# A nanobody against an AraC family transcriptional regulator

The target is an AraC family transcriptional regulator from Gammaproteobacteria.

Target sequence: MQNPVFHELPPLLIAGLREPLDDQSAKTIPLLWKKFAPYLGNIPCQKGRDAYGLCVKSNDSSNGLYYYMAGCEVSEFVDLPKDLSPLIVPAHKYVVFQHTKHISKIRETIDYVFDKWLPESGKQHNPQSIHFFERYTEDYNPETGFGGTEIWLPII

Starting nanobody, numbered sequentially along the chain: QVKLEESGGGSVQAGGSLRLSCAASGHTSSIRAMGWFRQVPGKEREGVARITSNSSFIWYADSVRDRFTISQDNAKNTVYLQMNSLKLEDTAIYYCTLSDRSSYIFDTEDDVWGQGTQVTVSS

Structure prediction before any mutation:
């Protein structure tokens, strides 16, 4: 396991398709990505080519409503396609983990982050706006299912 | 192994309240999340609520949000479901679940499940 890297980011502007998280999400998230794929490269003001999978908290934890968004970064929200939703991710500190196994094992990396690394790290998760996100860079190879895959955990 | 015991089920009129409890016993050292599913006979099980041990992730199904509240007592390895404003469609067998993973993705194949407790809501 590579050591994680710490980053601070300014606010991110994300445009994407979102759906509520529920007990069917393991089935529906892959379908959401299929629906989102035609928008990649075709969103006004798209910034770079990275794709983002974000677990987003809608308000405080007592509401218990979370969304998953499949999206990309934009420099501003202008003329978004009608089905896409804007999201502003506030400035945060992050710890970033590289996922080096096949994409089918991404759950193991997420479990490691929350269940082993975080409790032993002395850091505190900052779940206020974003629970965590996946970042898929241009190095991700969809034919092999390897590379270019990161887990970003907001911390205090 | 971990054993789950649900309690607090029963019959109530619509608009009423019930509180379910689920206590975990046995090898509880790896508990990371607990929650509730329900099943109406002839339908698939559906998730109701989930809470991680540090309470950093608390989730509710759309159909129960704002009426049900999940809470926990980690010293007793017990999770509670306060069910208010009960409706006829809340009638189901309620199952407690326990996971050794705190991630937001439900993994019902590896969860420990209780035997279930009946909740019946009448008009």
């Amino acid at each position: 396991m590579q050591n994680p890297v710490f980053h601070e980011l300014p606010p991110l502007l994300i445009a994407g398709l979102r759906e509520p998280l529920d007990d069917q999400s393991a089935k529906t998230i892959p379908l959401l990505w299929k629906k989102f794929a035609p928008y990649l490269g075709n969103i006004p003001c798209q910034k770079g080519r990275d794709a983002y999978g974000l677990c987003v908290k809608s308000n405080d934890s007592s509401n218990g409503l979370y969304y998953y968004m499949a999206g990309c970064e934009v420099s501003e929200f202008v003329d978004l396609p009608k089905d896409l939703s804007p999201l502003i991710v506030p400035a945060h500190k992050y710890v970033v983990f590289q996922h080096t196994k096949h994409i089918s094992k991404i759950r193991e990396t997420i479990d490691y982050v929350f269940d082993k690394w975080l409790p032993e790290s002395g850091k505190q998760h900052n779940p206020q706006s974003i629970h965590f996100f996946e970042r898929y860079t241009e190095d991700y190879n969809p034919e092999t299912g390897f590379g270019g895959t990161e887990i970003w955990l907001p911390i205090i | 192994q971990v054993k789950l015991e649900e309690s607090g089920g029963g019959s109530v009129q619509a608009g009423g309240s019930l509180r379910l409890s689920c206590a975990a016993s046995g090898h509880t050292s790896s508990i990371r999340a607990m929650g509730w599913f329900r099943q109406v006979p002839g339908k698939e099980r559906e998730g109701v609520a989930r809470i991680t041990s540090n309470s950093s992730f608390i989730w509710y199904a759309d159909s129960v949000r704002d009426r049900f509240t999940i809470s926990q007592d980690n010293a007793k390895n017990t999770v509670y479901l306060q069910m208010n404003s009960l409706k006829l469609e809340d009638t189901a067998i309620y199952y407690c679940t326990l996971s050794d993973r705190s991630s937001y993705i439900f993994d019902t194949e590896d969860d420990v499940w209780g035997q279930g407790t009946q909740v019946t809501v009448s008009s």

Nothing here has been measured: every structure and every effect on binding is a prediction.

## CDR3 and CDR2 at the target surface

Round 1 mutates binder phenylalanine 106 to tyrosine. The takeaway is that predicted binding deteriorates sharply from the starting design, which remains the incumbent. Phe106, in CDR3, lies against target Asp22 and Asp23. The added hydroxyl may be hard to accommodate there, but the variant yields no reliable model of the complex, so the cause is uncertain.

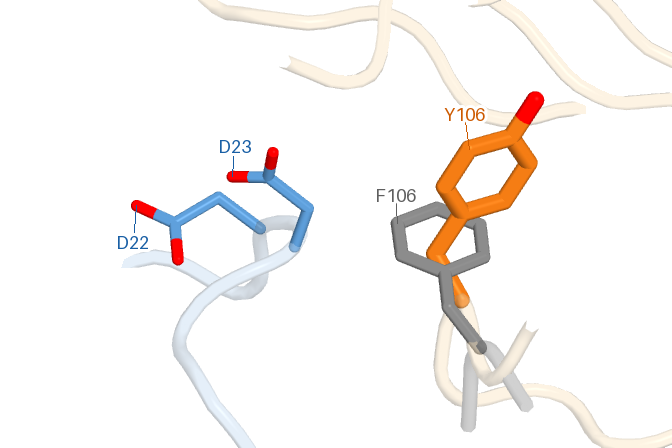
Binder phenylalanine 106 to tyrosine near target Asp22 and Asp23, with the old side chain in gray, the new one in orange and target residues in blue. Throughout, dashed lines are the polar contacts of just the one model drawn; a bond that most other predictions lack is treated as absent in the text.

Round 2 changes serine 56 to aspartate in CDR2, which is expected to make binding tighter. Ser56 only grazes target Tyr66, His125, Pro127 and His131, whereas Asp56 hydrogen-bonds to His125 and rests against Pro127. The carboxylate probably supplies a histidine partner that the shorter serine cannot. This variant becomes the incumbent.

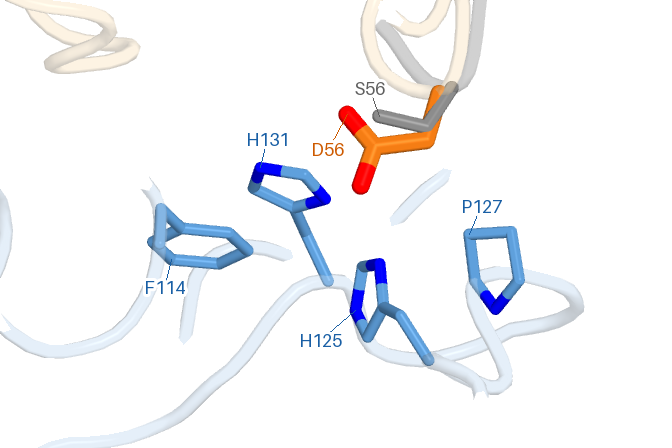
Binder serine 56 to aspartate, with target Phe114, His125, Pro127 and His131.

## Facing the target's Asp111 and Asp115

Round 3 mutates arginine 101 to lysine in CDR3. Carrying it, the binder is predicted to bind better than the incumbent. Arg101 packs against target Asp111 and forms a salt bridge with it, while Lys101 keeps only the packing, so the contacts do not explain the gain. A slimmer cation may sit more comfortably near target Arg107, a like charge close to this position in the starting model. Lys101 joins Asp56 in the incumbent.

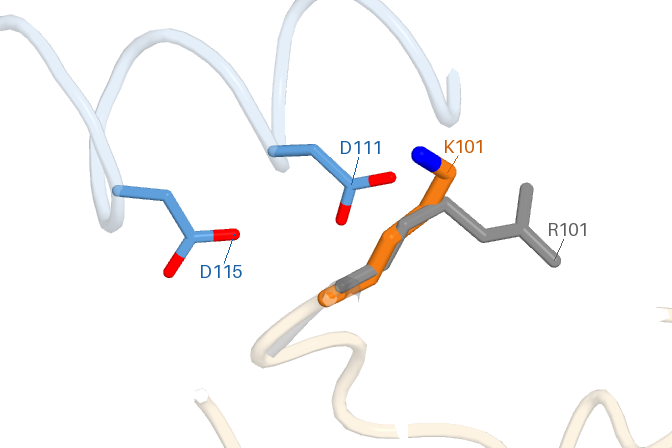
Binder arginine 101 to lysine, with target Asp111 and Asp115.

Round 4 changes arginine 32 to threonine in CDR1. Against the incumbent, this variant loses heavily on predicted affinity. Arg32 lies against target Asp115, and with threonine the binder has no dependable docked position. A short, neutral side chain plausibly lacks both the reach and the charge to suit that acidic spot.

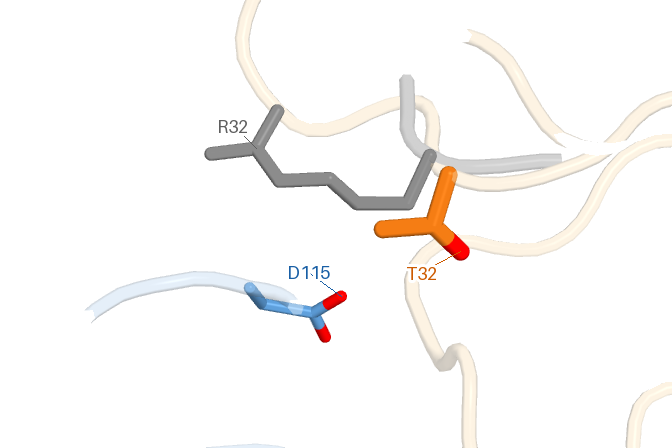
Binder arginine 32 to threonine, with target Asp115.

Round 5 takes serine 102 to threonine in CDR3, and the variant loses much of its computed affinity. Like serine, Thr102 hydrogen-bonds to target Asp115 through backbone and side chain, and it adds contact with target Phe114. Binder Tyr104, however, leaves target Leu21 and Cys55 and meets Ile110. The extra methyl group may displace the loop at a cost that outweighs the new packing.

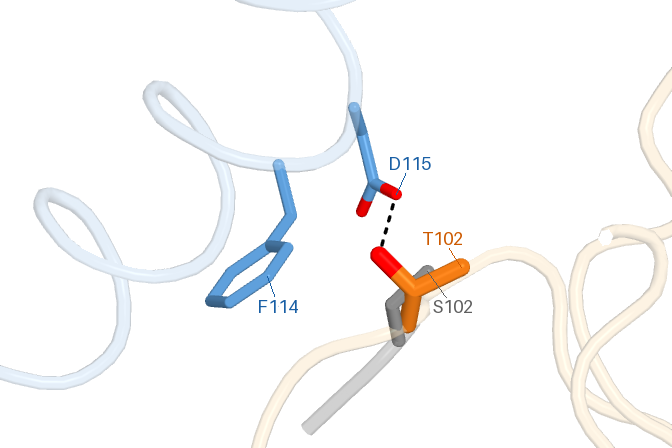
Binder serine 102 to threonine, with target Phe114 and Asp115.

## CDR3 along the target's helices

Round 6 mutates isoleucine 105 to valine. The upshot is that modelled binding deteriorates. Ile105 packs against target Ala26, and Val105 keeps that contact while also touching target Arg107. The contacts offer no clear reason for the decline, though valine, a carbon smaller, may fill the space less well.

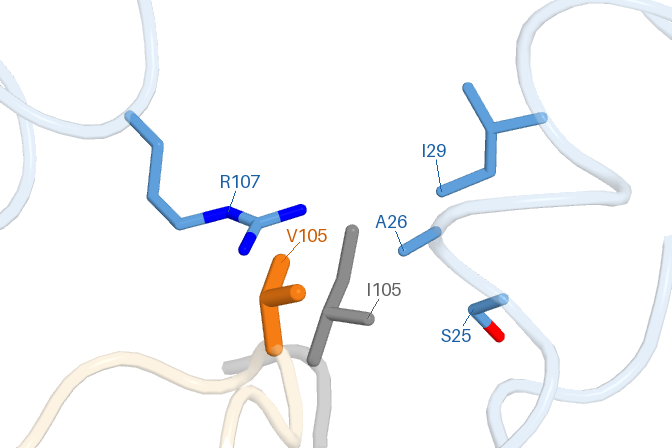
Binder isoleucine 105 to valine, with target Ser25, Ala26, Ile29 and Arg107.

Round 7 changes serine 103 to arginine, which should make binding far weaker, according to the prediction. In the incumbent, Ser103 just brushes target Arg107 and Asp111. Arg103 gains a salt bridge to Asp111, but elsewhere binder Ile58 loses its backbone hydrogen bond to target Tyr66, and binder Tyr60 loses its backbone bond and packing with target Gly64. Fitting in the large side chain seems to unsettle distant parts of the interface.

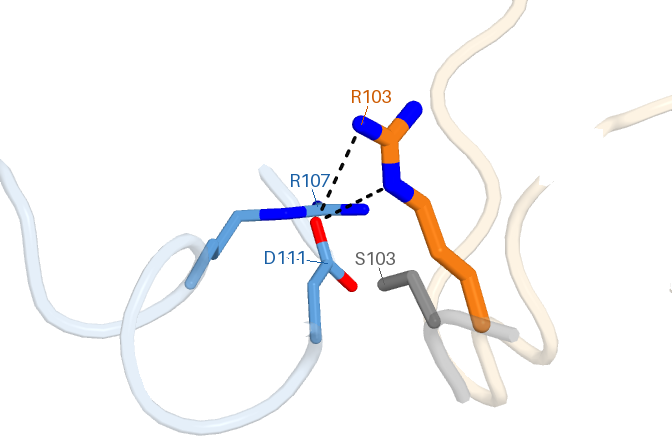
Binder serine 103 to arginine, with target Arg107 and Asp111.

## The CDR1 and CDR2 contacts

Round 8 mutates phenylalanine 57 to tryptophan in CDR2. With it, the binder is expected to bind much like the incumbent. Phe57 sits against target Leu21, Tyr66 and His131, and Trp57 retains these while extending to Cys55. The patch appears to accept a larger aromatic ring without rewarding it, and Phe57 stays.

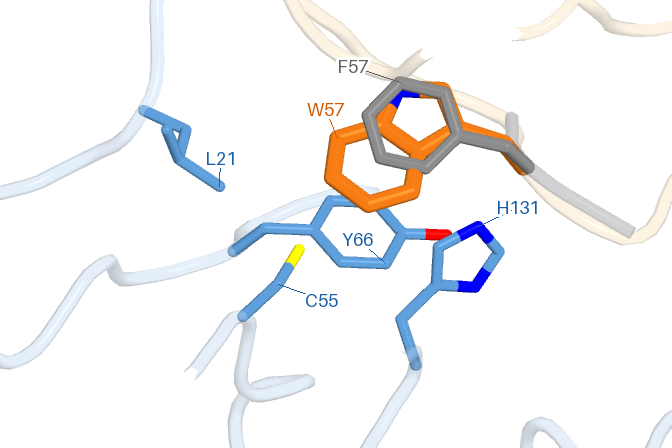
Binder phenylalanine 57 to tryptophan, with target Leu21, Cys55, Tyr66 and His131.

Round 9 takes arginine 32 to tyrosine. Against the incumbent, the variant loses by a wide margin on computed affinity. Where Arg32 meets target Asp115, tyrosine leaves the complex without a trustworthy arrangement. A small and a large neutral residue have now fared alike, suggesting that arginine's charge or flexible reach matters more than bulk.

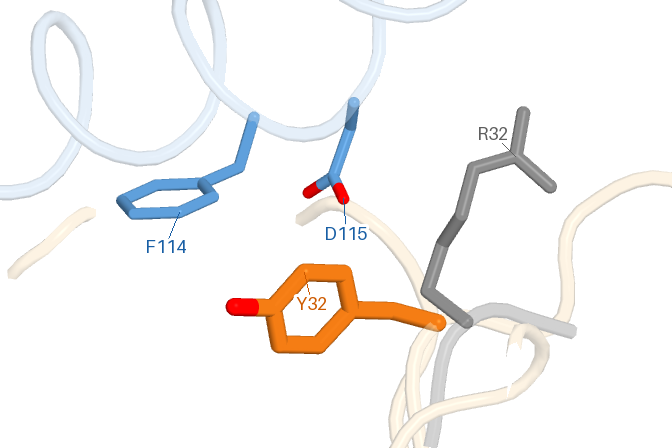
Binder arginine 32 to tyrosine, overlaid on the earlier design's pose, with target Phe114 and Asp115.

Round 10 returns aspartate 56 to serine, now with Lys101 present. The variant loses a great deal of predicted affinity. The hydrogen bond to target His125 and the packing against His125 and Pro127 give way to glancing contacts, and binder Ile58 loses its backbone bond to target Tyr66. This agrees with round 2 and suggests that Asp56 helps seat the neighbouring stretch of CDR2.

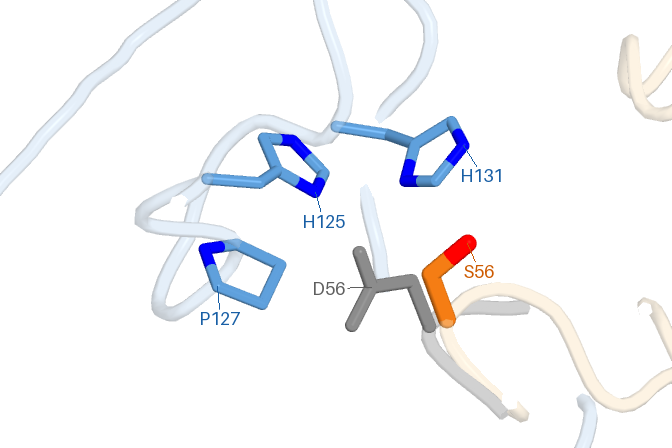
Binder aspartate 56 to serine, with target His125, Pro127 and His131.

## The middle of CDR3

Round 11 mutates serine 103 to aspartate. The takeaway here is a steep deterioration in predicted binding. Serine's light contact with target Arg107 and Asp111 is replaced by a complex that cannot be placed with confidence. Repulsion from Asp111 is possible, but the oppositely charged arginine also fares poorly, so the simpler inference is that this position needs a small, uncharged residue.

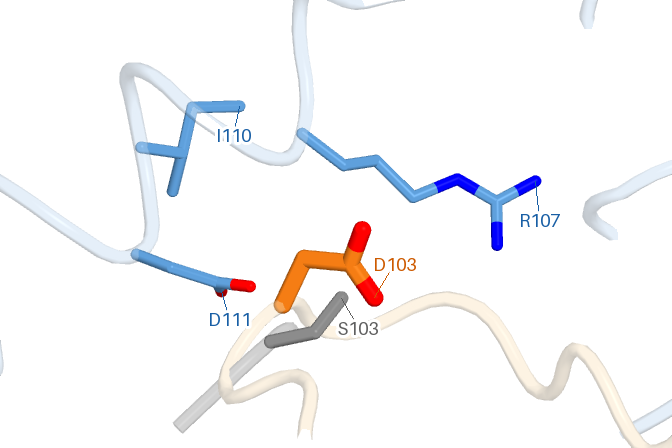
Binder serine 103 to aspartate, with target Arg107, Ile110 and Asp111.

Round 12 changes tyrosine 104 to leucine, which is expected to make binding weaker. Tyr104 packs against target Leu21, Cys55, Tyr68 and Phe132 and hydrogen-bonds to Glu134. Leu104 keeps Leu21 and Cys55 but trades the rest for Tyr66 and His131. Binder Phe57 meanwhile loses target Leu21 and His131, and binder Ile58 loses its bond to Tyr66. Leucine may be intruding on the surface that CDR2 uses.

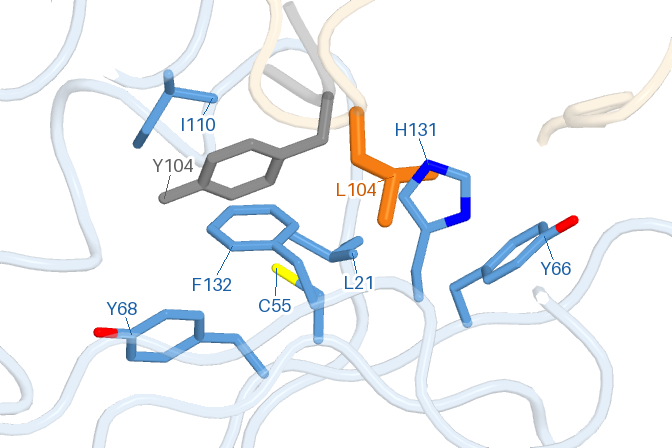
Binder tyrosine 104 to leucine, with target Leu21, Cys55, Tyr66, Tyr68, His131 and Phe132.

Round 13 takes serine 102 to proline. Carrying it, the binder is computed to bind far worse than the incumbent, and no credible pose emerges. Proline has neither the hydroxyl nor the backbone NH that serine can offer target Asp115, and its ring restricts the loop. Any of these differences could contribute.

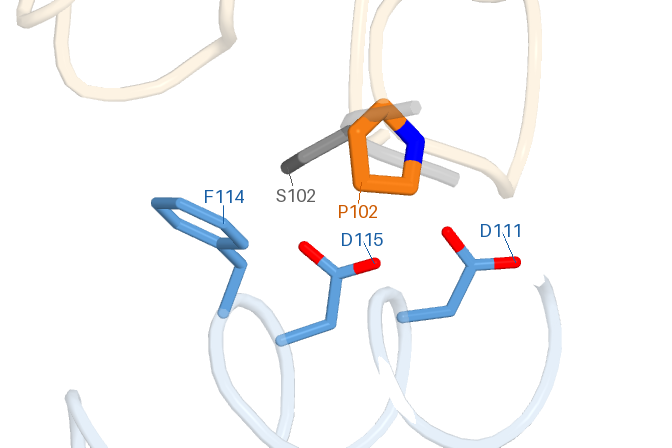
Binder serine 102 to proline, overlaid on the earlier design's pose, with target Asp111, Phe114 and Asp115.

Round 14 mutates serine 102 to histidine. Against the incumbent, this variant loses badly on modelled affinity. His102 keeps the backbone bond to target Asp115 and touches Phe114, but the side-chain bond disappears, and binder Phe57 parts from target Leu21. Since threonine preserves the hydrogen bonding and still declines, serine's small size probably matters alongside its hydroxyl.

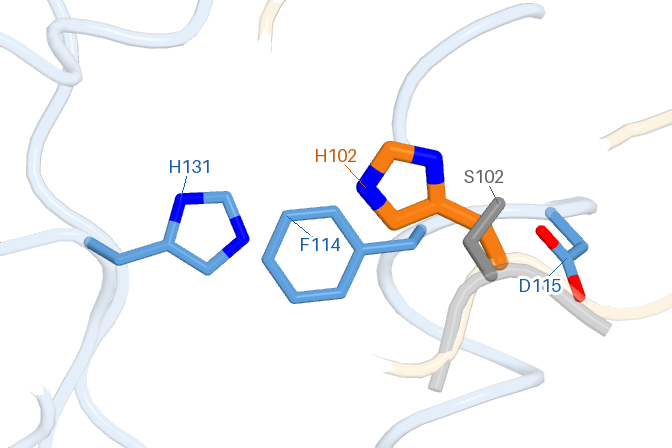
Binder serine 102 to histidine, with target Phe114, Asp115 and His131.

## Charged contacts on CDR3 and CDR2

Round 15 changes binder aspartate 107 to serine, and the variant loses predicted affinity. Asp107 forms a salt bridge with target Arg107, which Ser107 scarcely reaches. Binder Phe106 picks up target Leu21, but binder Tyr104 loses Leu21 and Cys55, and the backbone bond from binder Ile58 to target Tyr66 goes too. The charge pair may help position CDR3 in this design.

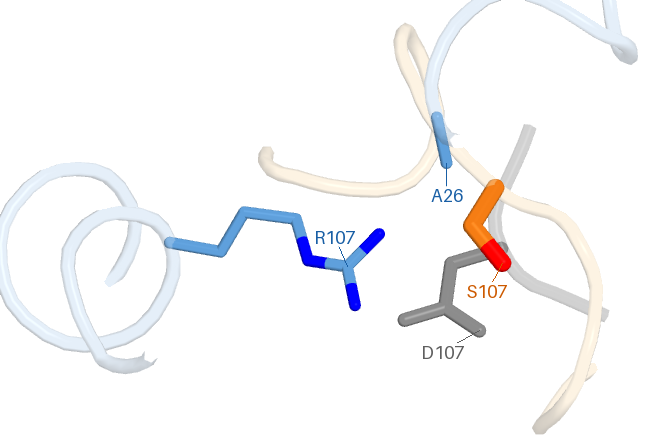
Binder aspartate 107 to serine, with target Ala26 and Arg107.

Round 16 takes aspartate 56 to threonine. The result is that computed binding deteriorates greatly. Thr56 gives up the bond to target His125 and the packing on Pro127, only skimming Tyr66, His125 and His131. Binder Phe57 loses target Leu21 and binder Ile58 its bond to Tyr66, while binder Tyr104 gains target Ile110. As with serine, a hydroxyl seems a poor substitute for the carboxylate.

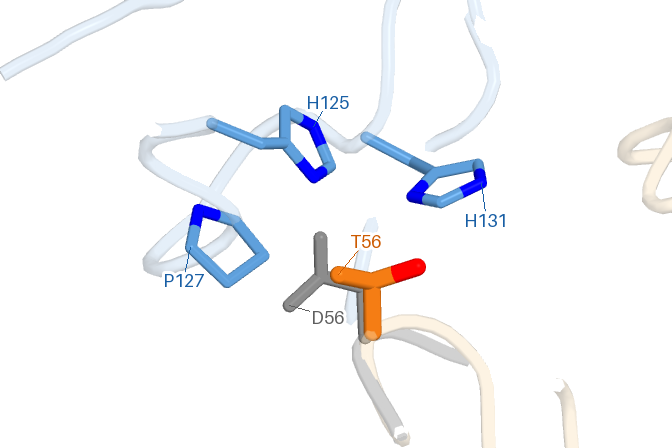
Binder aspartate 56 to threonine, with target His125, Pro127 and His131.

## The target's aromatic patch

Round 17 mutates tyrosine 104 to proline, which is predicted to make binding tighter. Pro104 keeps target Cys55 and Phe132, gives up Leu21, Tyr68 and the hydrogen bond to Glu134, and gains Phe114 and His131. Binder Ile105 now packs against target Tyr68 and Phe132 as well. Unlike leucine, the compact ring costs CDR2 no contacts, and it may shape the loop so that Ile105 fills space the tyrosine vacates. The variant becomes the incumbent.

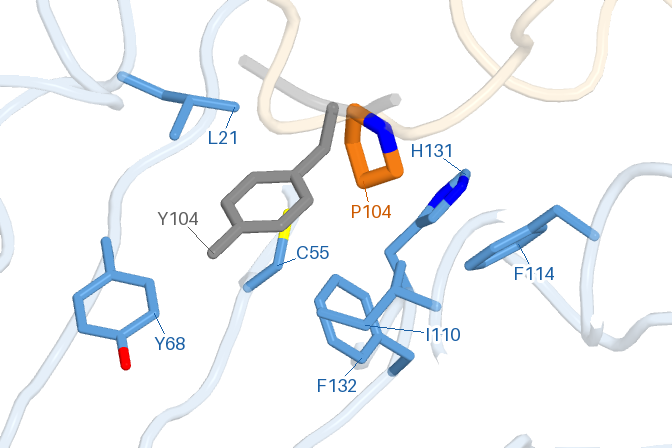
Binder tyrosine 104 to proline, with target Leu21, Cys55, Tyr68, Phe114, His131 and Phe132.

## What the target wants from a binder

The best design carries serine 56 to aspartate, arginine 101 to lysine and tyrosine 104 to proline. It is predicted to bind far better than the starting nanobody, with a confidently modelled interface.

Final sequence: QVKLEESGGGSVQAGGSLRLSCAASGHTSSIRAMGWFRQVPGKEREGVARITSNSDFIWYADSVRDRFTISQDNAKNTVYLQMNSLKLEDTAIYYCTLSDKSSPIFDTEDDVWGQGTQVTVSS

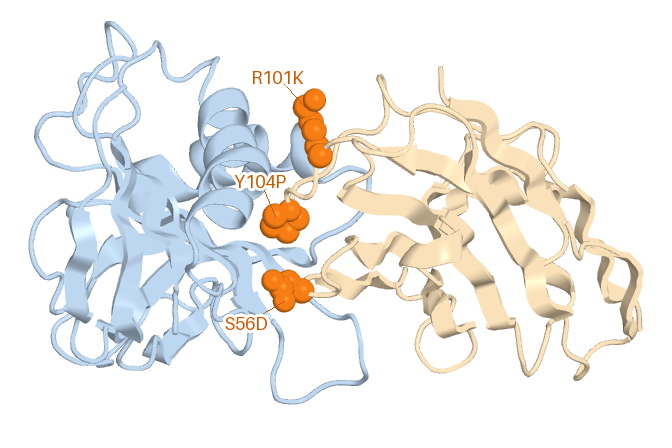
The whole final complex, with the target in pale blue, the binder in pale orange and side chains that differ from the start as orange spheres.

In CDR3, the predictions favor Pro104 and Ile105 together covering the target's largely aromatic patch of Cys55, Tyr68, Phe114, His131 and Phe132. Facing target Asp111 and Asp115, they favor lysine over arginine at binder position 101, arginine at 32, and small serines at 102 and 103. Binder Phe106 is preferred to tyrosine beside target Asp22 and Asp23. Binder Asp107 is preferred to serine with Tyr104 present, although its salt bridge does not appear in the final model.

In CDR2, they favor a carboxylate at 56 for target His125 and an aromatic ring at 57, where phenylalanine and tryptophan perform alike. The backbone bonds from binder Ile58 and Tyr60 to target Tyr66 and Gly64 look worth preserving, since the Ile58 bond in particular is often missing from variants predicted to be weaker.

The predictions argue against larger residues at 102 or 103, neutral replacements at 32 or 56, leucine at 104 and a shorter side chain at 105. They also caution against buying a new local contact, even a salt bridge, at the expense of the fit elsewhere.